User: What is the target, and where does the binder sit?

Advisor: It is a RES domain-containing protein from Bacillota. The site combines helices and loops, with exposed aromatic side chains flanked by charged ones.

User: These are the starting sequences.

Target: MNCCEDCFLSKVLKDLIKGYDKTGKCDFCGSSDVHIYNLEEDEGLDEKFNGLLSVFRKKEELQQDDFPEYELISIKDNFEKEWNIFNRSFDSHMIHKFLDELLKNRYPDKISLLTTQVGIPQWMVKKYLEENSVLKGYDWGGFVNHIKHNNRFHNNHVNYVVLKEYLERLGKVIDNRFLYRGRISNEEPLTTTKMGAPPSKYATAGRANSEGISHLYLADEINTVINEIRPSIGDVVYIGEFSVPESTEIKVIDFTKLSELDVFEFEDPTRFSVNIKIFKEMGKAIAKPVRSGDSKLDYLPTQFIVDFIKSLNDTENAGYHGIMFESTVNPNGVNVMMFDPNIIKCTNVTKKAITALQYYHSNSR

Minibinder: MTPNELQLLLMFKFFQHNLRKSSMTFPQAVENNGGTLTDEQRADFKQEFSDLMQFFDGIIEQAKKVKAER

Predicted complex (target, then binder):
């Protein structure tokens, strides 16, 4: 039975599989002419998963230590939904079958973990969480509440070393040749000089800037821009095209890469386990659509994160020029926000009239 | 540098960044809420933030020297 490089999201696992220098058909995803790993004959992938599984303990071993039942998990569900190890075509049944076939010959002692509830004992160890969790044992909701109601500038609940480590793994030099910004202007024509960020005195609070701080909000394509600024039918929209010079290296923290965080790139999978959910919640908060009626307080947690990223910049480090995050209003669209509004300039303006709107909907609970 | 020393350095850099931001936004916030600052109050405010910035610059520079020596 063969698996392939396309079975996994993990670059570490993809590279391992490619290293066997064998091609064929995958028995899990059905891909042909791909790099394969034989679950019965090859060694190395089984060692990786054996090591990863060693962080878990069975429910029966944890019951004597007051481990809370709501923290018990299934390995297959965790690997499917929380750690994102496998291609999205792998459901929990396929993950179970893969692990069973992978481990049965050399690591049969791990097979019993796959059929029971498990936990990670360190999730309940206060000193471990204080040293290893980005929020020192608090969840994202606790952090949000603290920021809104207690202290915006000092937060003893944050492990800044862990925060820096995880955010920097999302670092990327942008490869866009063009980025776009839109403005609604029904009466005044807008030229290239009018398409930049507002002057600081007119800057209103947003998900990545406080009131009075002007950042340049851009998107990867025009349709993303239009959906983000939310014009009405009959509005006139001016689209500014911002050219990214080849000579300019623009480095961002790319929150769209959170789904690419790879447990096998970390030395300590337990440390990964206490952080990954928090960072996914952070990414959701940054990507959350701006709606009318949103409180300015709702932006404080994401502004905290952005201000921390800005604080990493100094004269000795190149640092980061902005962030990237998913557009939830335009599928597959990407927002790009630059800290310095003057880092790139508008070189062309196109006028658009909004003639139609389309909404997609589903039942709500 | 130990993890605790790095935590403190990052905390001071973040705190300094937030203070710099506040120094830029505070006068406008006063005016937006119907207040005014006298020229003396503006000068005192600028001096107090400048002194705090210089203090944090010194701490950060000293921490960087310790890291480089290890």
């Amino acid at each position: 039975m063969n698996c392939c490089e396309d079975c996994f999201l993990s670059k570490v696992l993809k590279d391992l599989i490619k290293g066997y220098d064998k091609t064929g058909k995958c028995d899990f995803c059905g891909s042909s002419d791909v790099h394969i790993y034989n679950l019965e004959e090859d060694e190395g992938l089984d060692e990786k998963f054996n090591g990863l599984l060693s962080v878990f303990r069975k429910k029966e071993e944890l019951q004597q230590d007051d481990f809370p039942e709501y923290e018990l998990i299934s390995i297959k569900d965790n690997f499917e939904k929380e750690w994102n190890i496998f291609n999205r075509s792998f459901d929990s049944h396929m993950i179970h079958k893969f692990l069973d076939e992978l481990l049965k010959n050399r690591y049969p002692d791990k097979i019993s973990l796959l059929t029971t509830q498990v936990g990670i004992p360190q999730w309940m160890v206060k000193k471990y969480l204080e040293e290893n969790s980005v929020l020192k044992g608090y969840d994202w909701g606790g952090f949000v509440n603290h920021i809104k109601h207690n202290n915006r500038f000092h937060n003893n609940h944050v492990n800044y070393v862990v925060l820096k480590e995880y955010l920097e793994r999302l670092g990327k030099v942008i490869d866009n040749r063009f980025l776009y910004r839109g403005r609604i202007s029904n009466e005044e024509p807008l030229t290239t000089t009018k398409m930049g960020a507002p002057p600081s005195k007119y800057a209103t609070a947003g998900r990545a800037n406080s009131e009075g701080i002007s950042h340049l909000y851009l998107a990867d394509e025009i349709n993303t821009v239009i959906n983000e600024i939310r014009p009405s039918i009959g509005d006139v929209v001016y689209i500014g095209e911002f050219s990214v010079p080849e000579s300019t290296e623009i480095k961002v923290i790319d929150f769209t890469k959170l789904s690419e965080l790879d447990v096998f790139e970390f030395e300590d999978p337990t440390r990964f386990s206490v952080n990954i959910k928090i960072f996914k919640e952070m990414g959701k908060a940054i990507a959350k659509p701006v709606r009318s009626g949103d409180s300015k307080l709702d932006y404080l947690p994401t502004q905290f994160i952005v201000d921390f990223i800005k604080s990493l910049n100094d004269t000795e480090n190149a640092g980061y020029h902005g962030i990237m995050f998913e557009s939830t209003v335009n599928p597959n669209g990407v927002n790009v926000m630059m800290f310095d509004p003057n880092i790139i300039k508008c070189t062309n303006v196109t006028k658009k009239a909004i003639t139609a709107l389309q909404y997609y909907h589903s039942n709500s609970r | 540098m130990t993890p605790n020393e790095l935590q403190l350095l990052l905390m001071f850099k973040f705190f300094q960044h937030n203070l710099r931001k506040s120094s830029m936004t505070f006068p406008q916030a006063v005016e937006n809420n119907g207040g005014t600052l006298t020229d003396e109050q503006r000068a005192d405010f600028k001096q107090e933030f400048s002194d705090l910035m210089q203090f944090f610059d010194g701490i950060i520079e000293q921490a960087k020297k310790v890291k480089a020596e290890r």

How firm is the evidence?

Advisor: All structures and binding outcomes here are computed, and none is backed by experiment.

User: What does the mutation Q28I do?

Advisor: The binder's Gln28, in helix 1, only grazes the target's Lys201. The change is predicted to be beneficial and becomes the running best. Ile28 rests against Lys201, probably suiting the greasy stem of that side chain, and the binder's Asn32 gains a hydrogen bond to the Lys201 backbone.

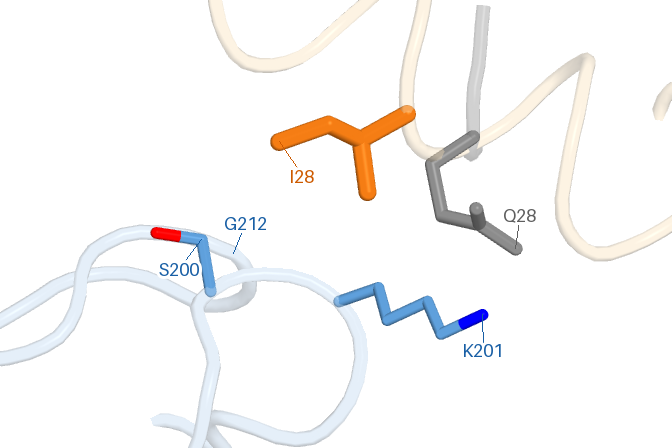
Q28I beside Ser200, Lys201 and Gly212, with the old side chain gray, the new one orange and target residues blue. Here and below, any dashes link polar atoms that lie close in one sampled model; the text follows the consensus of the predictions, so the two can differ.

User: What about L6E/F14H/K21Q?

Advisor: In helix 1, Leu6 touches the target's Val161, and Phe14 nestles among its Tyr160, Phe304, Asp307, Phe308 and Ser311. Lys21 meets the target's Ser210 and Ile213 and forms a salt bridge with Asp307. Predicted affinity falls. Glu6 keeps Val161, His14 drops Ser311 but hydrogen-bonds to the Phe304 and Phe308 backbones, and Gln21 lacks the salt bridge. This step cannot separate their effects.

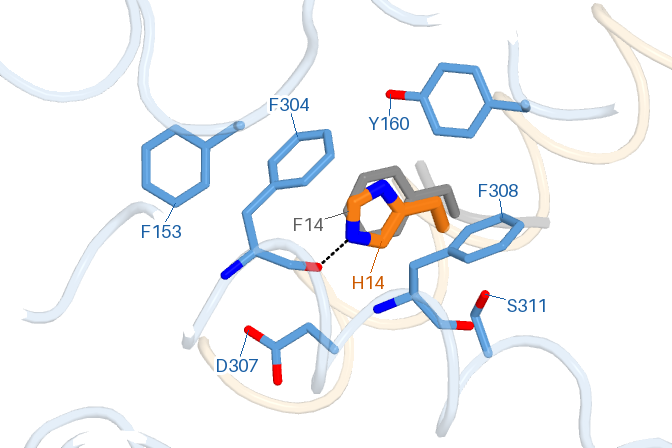
F14H among the target's Tyr160, Phe304, Asp307 and Phe308.

User: And K21Q alone?

Advisor: This isolates the lysine paired with the target's Asp307, and it gives a predicted loss. Gln21 still touches Ile213 and hydrogen-bonds to Asp307 and Lys310, but neutral bonds apparently cannot replace the charge pair.

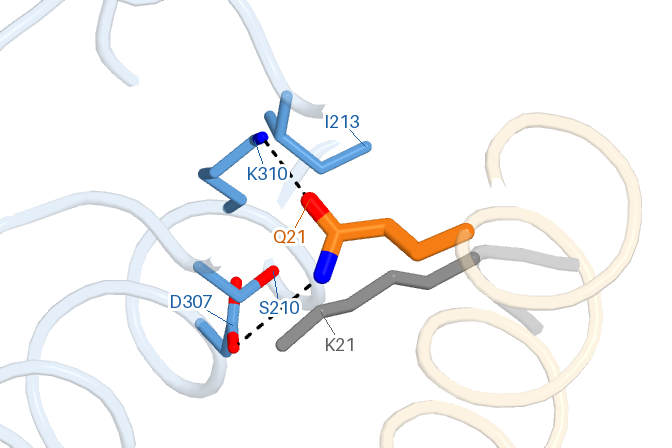
K21Q near the target's Ser210, Ile213, Asp307 and Lys310.

User: How does L10S fare?

Advisor: Leu10, in helix 1, lies against the target's Tyr160, Val161 and Lys164. Predicted affinity falls sharply, and no reliable binding arrangement emerges. Serine may be too short to cover that surface.

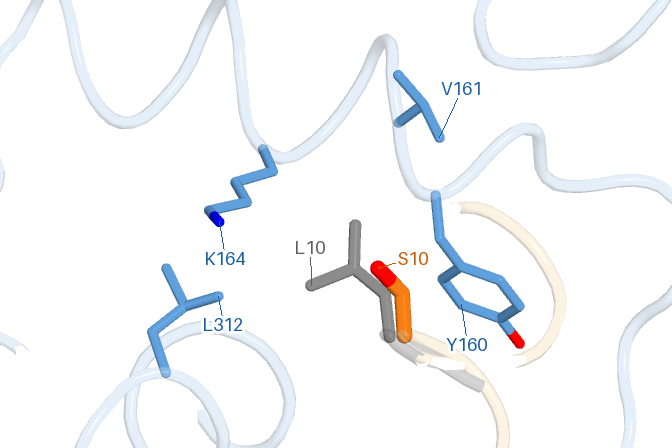
L10S beside the target's Tyr160, Val161 and Lys164.

User: What happens with F14M/Q54N/F55Y?

Advisor: Phe14 occupies the target's aromatic patch. In helix 2, Gln54 hydrogen-bonds to the target's Asn155, while Phe55 brushes Asn155 and Tyr160. The combination is predicted to be strongly deleterious. Met14 loses Tyr160 and Ser311, and neither Asn54 nor Tyr55 holds a lasting contact. Thinner contact from both helices is a plausible cause.

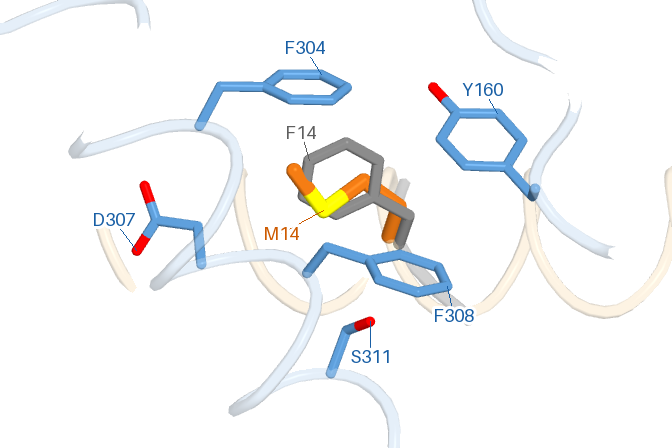
F14M among the target's Tyr160, Phe304 and Phe308.

User: And L10V?

Advisor: This again replaces the leucine on the target's Tyr160, Val161 and Lys164. The predicted loss is large. Val10 touches Tyr160 and Phe308 but misses Val161 and Lys164. Being hydrophobic seems insufficient: valine is short, and its branching suits helices less well.

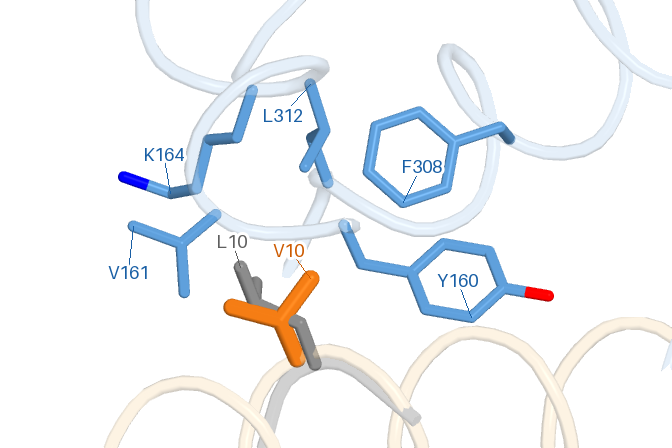
L10V near the target's Tyr160, Val161, Lys164 and Phe308.

User: What does F12L/Q16R/I28Q do?

Advisor: Phe12 and Gln16, in helix 1, have no consistent target partners, while Ile28 leans on the target's Lys201. Predicted affinity falls. The binder shifts, Leu12 stays out of contact, and Arg16 forms a salt bridge with the target's Asp314. Gln28 hardly reaches Lys201, and Asn32 loses its bond there. Undoing the earlier gain probably contributes.

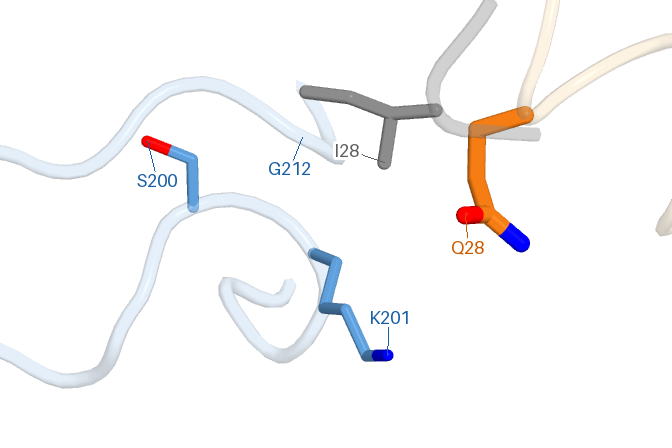
I28Q beside the target's Ser200, Lys201 and Gly212.

User: How about L6F/L10F/F14E?

Advisor: Leu6 and Leu10 cover the area around the target's Val161, and Phe14 sits in the aromatic patch. The set is predicted to be deleterious. Phe6 spreads over Tyr160, Val161 and Lys164, and Phe10 reaches Tyr160, Phe308, Ser311, Leu312 and Thr315, but Glu14 retains only Phe304. A charge in that oily patch may outweigh the added packing.

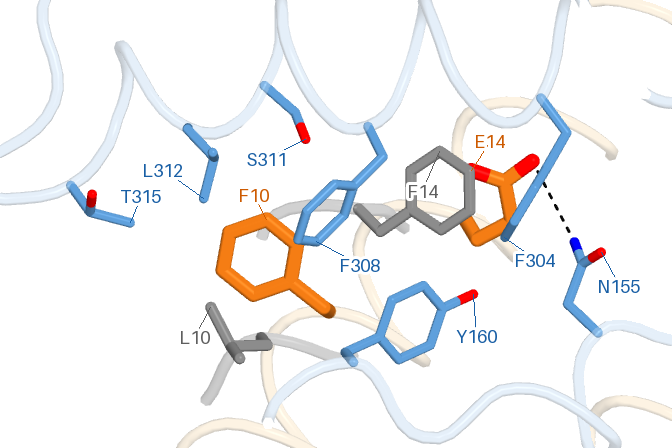
F14E and L10F near the target's Tyr160, Phe304, Phe308 and Leu312.

User: What comes of L10Q/K13P/F55M?

Advisor: Leu10 contacts the target's Tyr160, Val161 and Lys164. Lys13, in helix 1, lies against the target's Leu312 and hydrogen-bonds to its backbone, and Phe55 skims Asn155 and Tyr160. Predicted affinity rises sharply, making this the running best, with Ile28 retained.

Gln10 keeps only Tyr160, and Pro13 lightly touches Ser311, Asp314 and Thr315. Met55 settles on the target's Phe153 and His154, while the binder's Glu48 gains a salt bridge with Arg152. Better seating of helix 2 may explain the gain, though no single mutation can be credited.

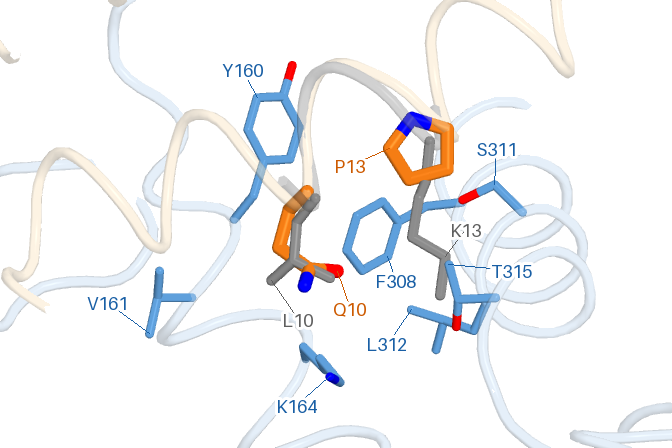
L10Q and K13P near the target's Tyr160, Ser311, Leu312 and Thr315.

User: What about F14L?

Advisor: Phe14 still contacts the target's Tyr160, Phe304, Asp307, Phe308 and Ser311. The mutation is predicted to be neutral, and the running best keeps phenylalanine. Leu14 holds all those partners except Asp307, suggesting that hydrophobic bulk can serve without a ring.

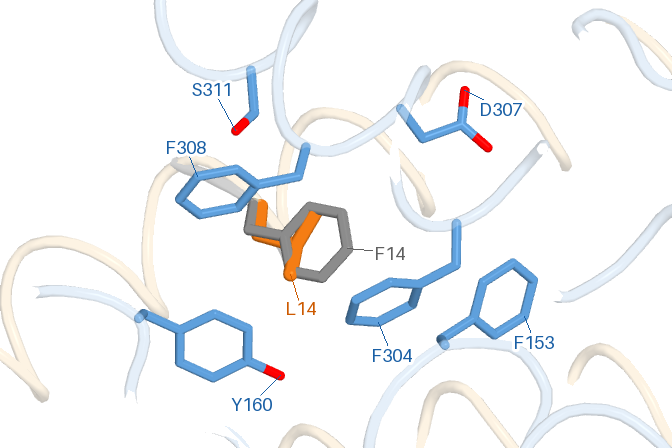
F14L among the target's Tyr160, Phe304, Phe308 and Ser311.

User: And F14V/K21L/E48L?

Advisor: Phe14 fills the aromatic patch, Lys21 pairs with the target's Asp307, and Glu48, in helix 2, pairs with its Arg152 and touches Phe153. The result is a large predicted loss, with no dependable placement of the binder. Shrinking the central side chain while removing both charge pairs probably takes away too much.

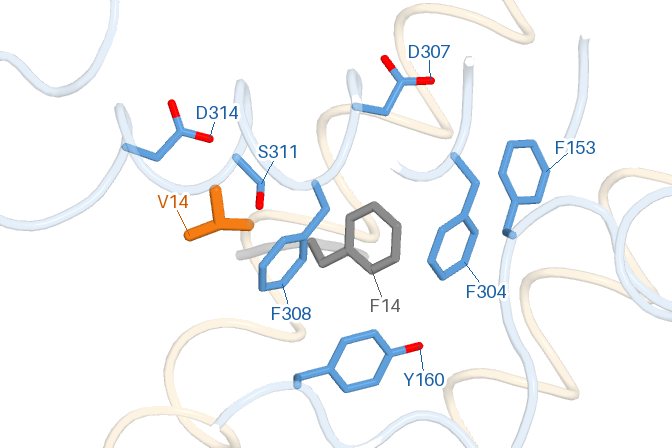
F14V, overlaid on the earlier design's pose, near the target's Tyr160, Phe304 and Phe308.

User: What does D51T do?

Advisor: Asp51, in helix 2, lies along the target's loop from Asn151 to Phe153, with hydrogen bonds involving the backbone and a salt bridge to Arg152. Predicted affinity falls. Thr51 keeps only Phe153, and the binder's Glu48 also loses Arg152, so the aspartate seems to organize this polar network.

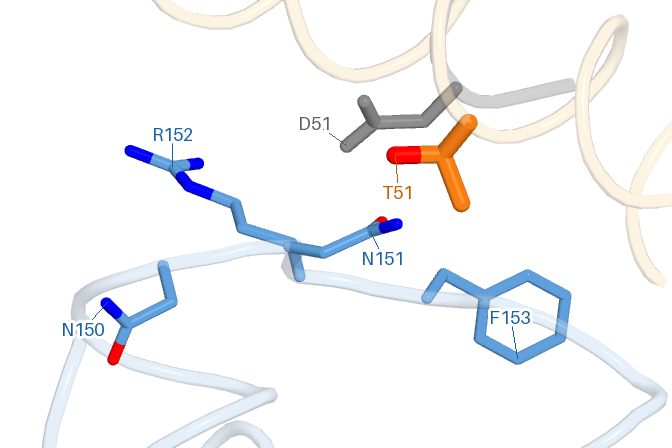
D51T beside the target's Asn151, Arg152 and Phe153.

User: How does P13A/N32L/Q47M fare?

Advisor: Pro13 grazes the target's Ser311, Asp314 and Thr315, and Asn32 hydrogen-bonds to its Lys201 backbone. Gln47, in helix 2, brushes its Asn150 and Arg152. Together the mutations are predicted to be strongly deleterious. Ala13 touches as lightly as proline, Leu32 meets Lys201 without the hydrogen bond, and Met47 rests on Arg152. The binder's Asn18 and Thr25 also lose Phe153 and Gly212, respectively, so helix 1 may sit less well.

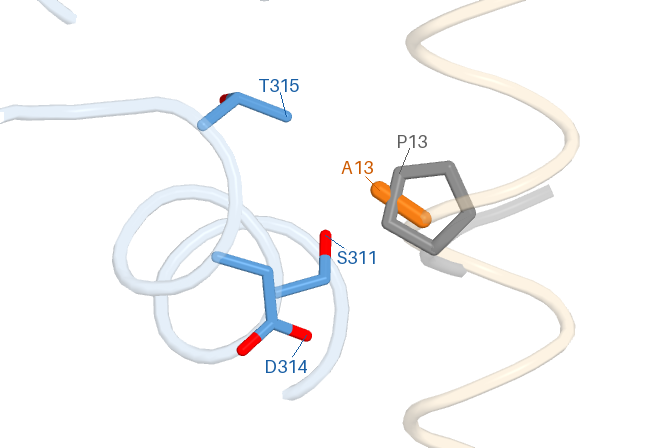
P13A near the target's Ser311, Asp314 and Thr315.

User: And L6K?

Advisor: Leu6 now makes only glancing contact with the target's Val161. Predicted affinity falls steeply, and the binder finds no convincing position. So light a contact does not explain this result.

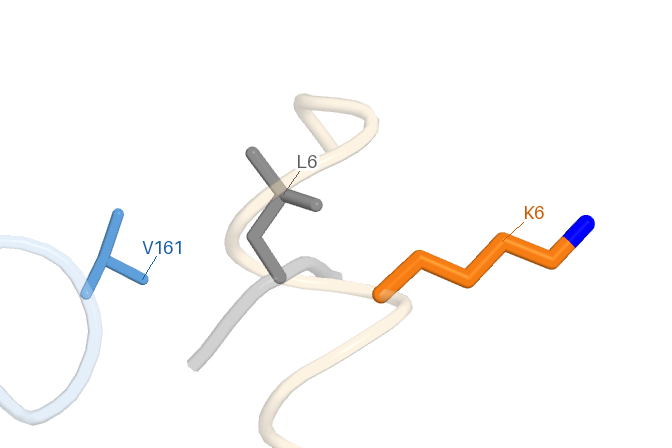
L6K, overlaid on the earlier design's pose, beside the target's Val161.

User: Which design is best overall?

Advisor: The one carrying L10Q/K13P/Q28I/F55M, a large predicted gain over the start with a confidently modelled interface.

Its sequence: MTPNELQLLQMFPFFQHNLRKSSMTFPIAVENNGGTLTDEQRADFKQEFSDLMQMFDGIIEQAKKVKAER

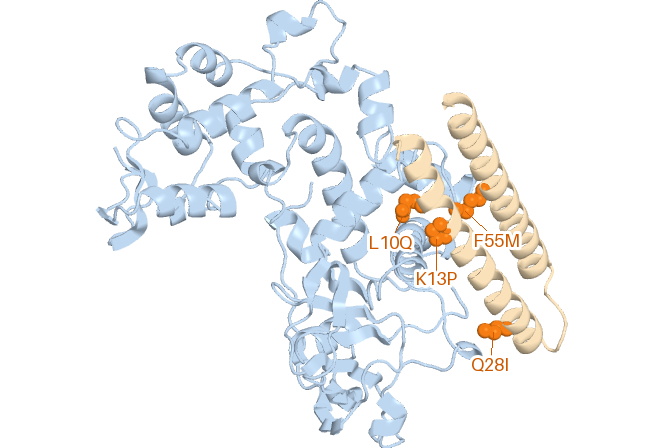
The final complex, with the target pale blue, the binder pale orange and side chains that differ from the start as orange spheres.

User: What does this target want from a binder?

Advisor: On helix 1, the predictions favor a bulky hydrophobic residue at position 14, phenylalanine or leucine, against the target's Tyr160, Phe304 and Phe308. They also favor a positive Lys21 facing Asp307, and Ile28 on Lys201. The binder's Gln7, His17 and Asn32 add hydrogen bonds, though none is tested alone.

On helix 2, they favor an acidic Asp51 at the target's Arg152, supported by Glu48. Met55 on the target's Phe153 and His154 is favored only as a set with Gln10 and Pro13.

They argue against short side chains such as serine or valine at position 10, lysine at position 6, and removing the charge at position 21 or 51. Histidine, methionine, glutamate and valine at position 14 appear only in combinations with predicted losses, so the case against them is less certain.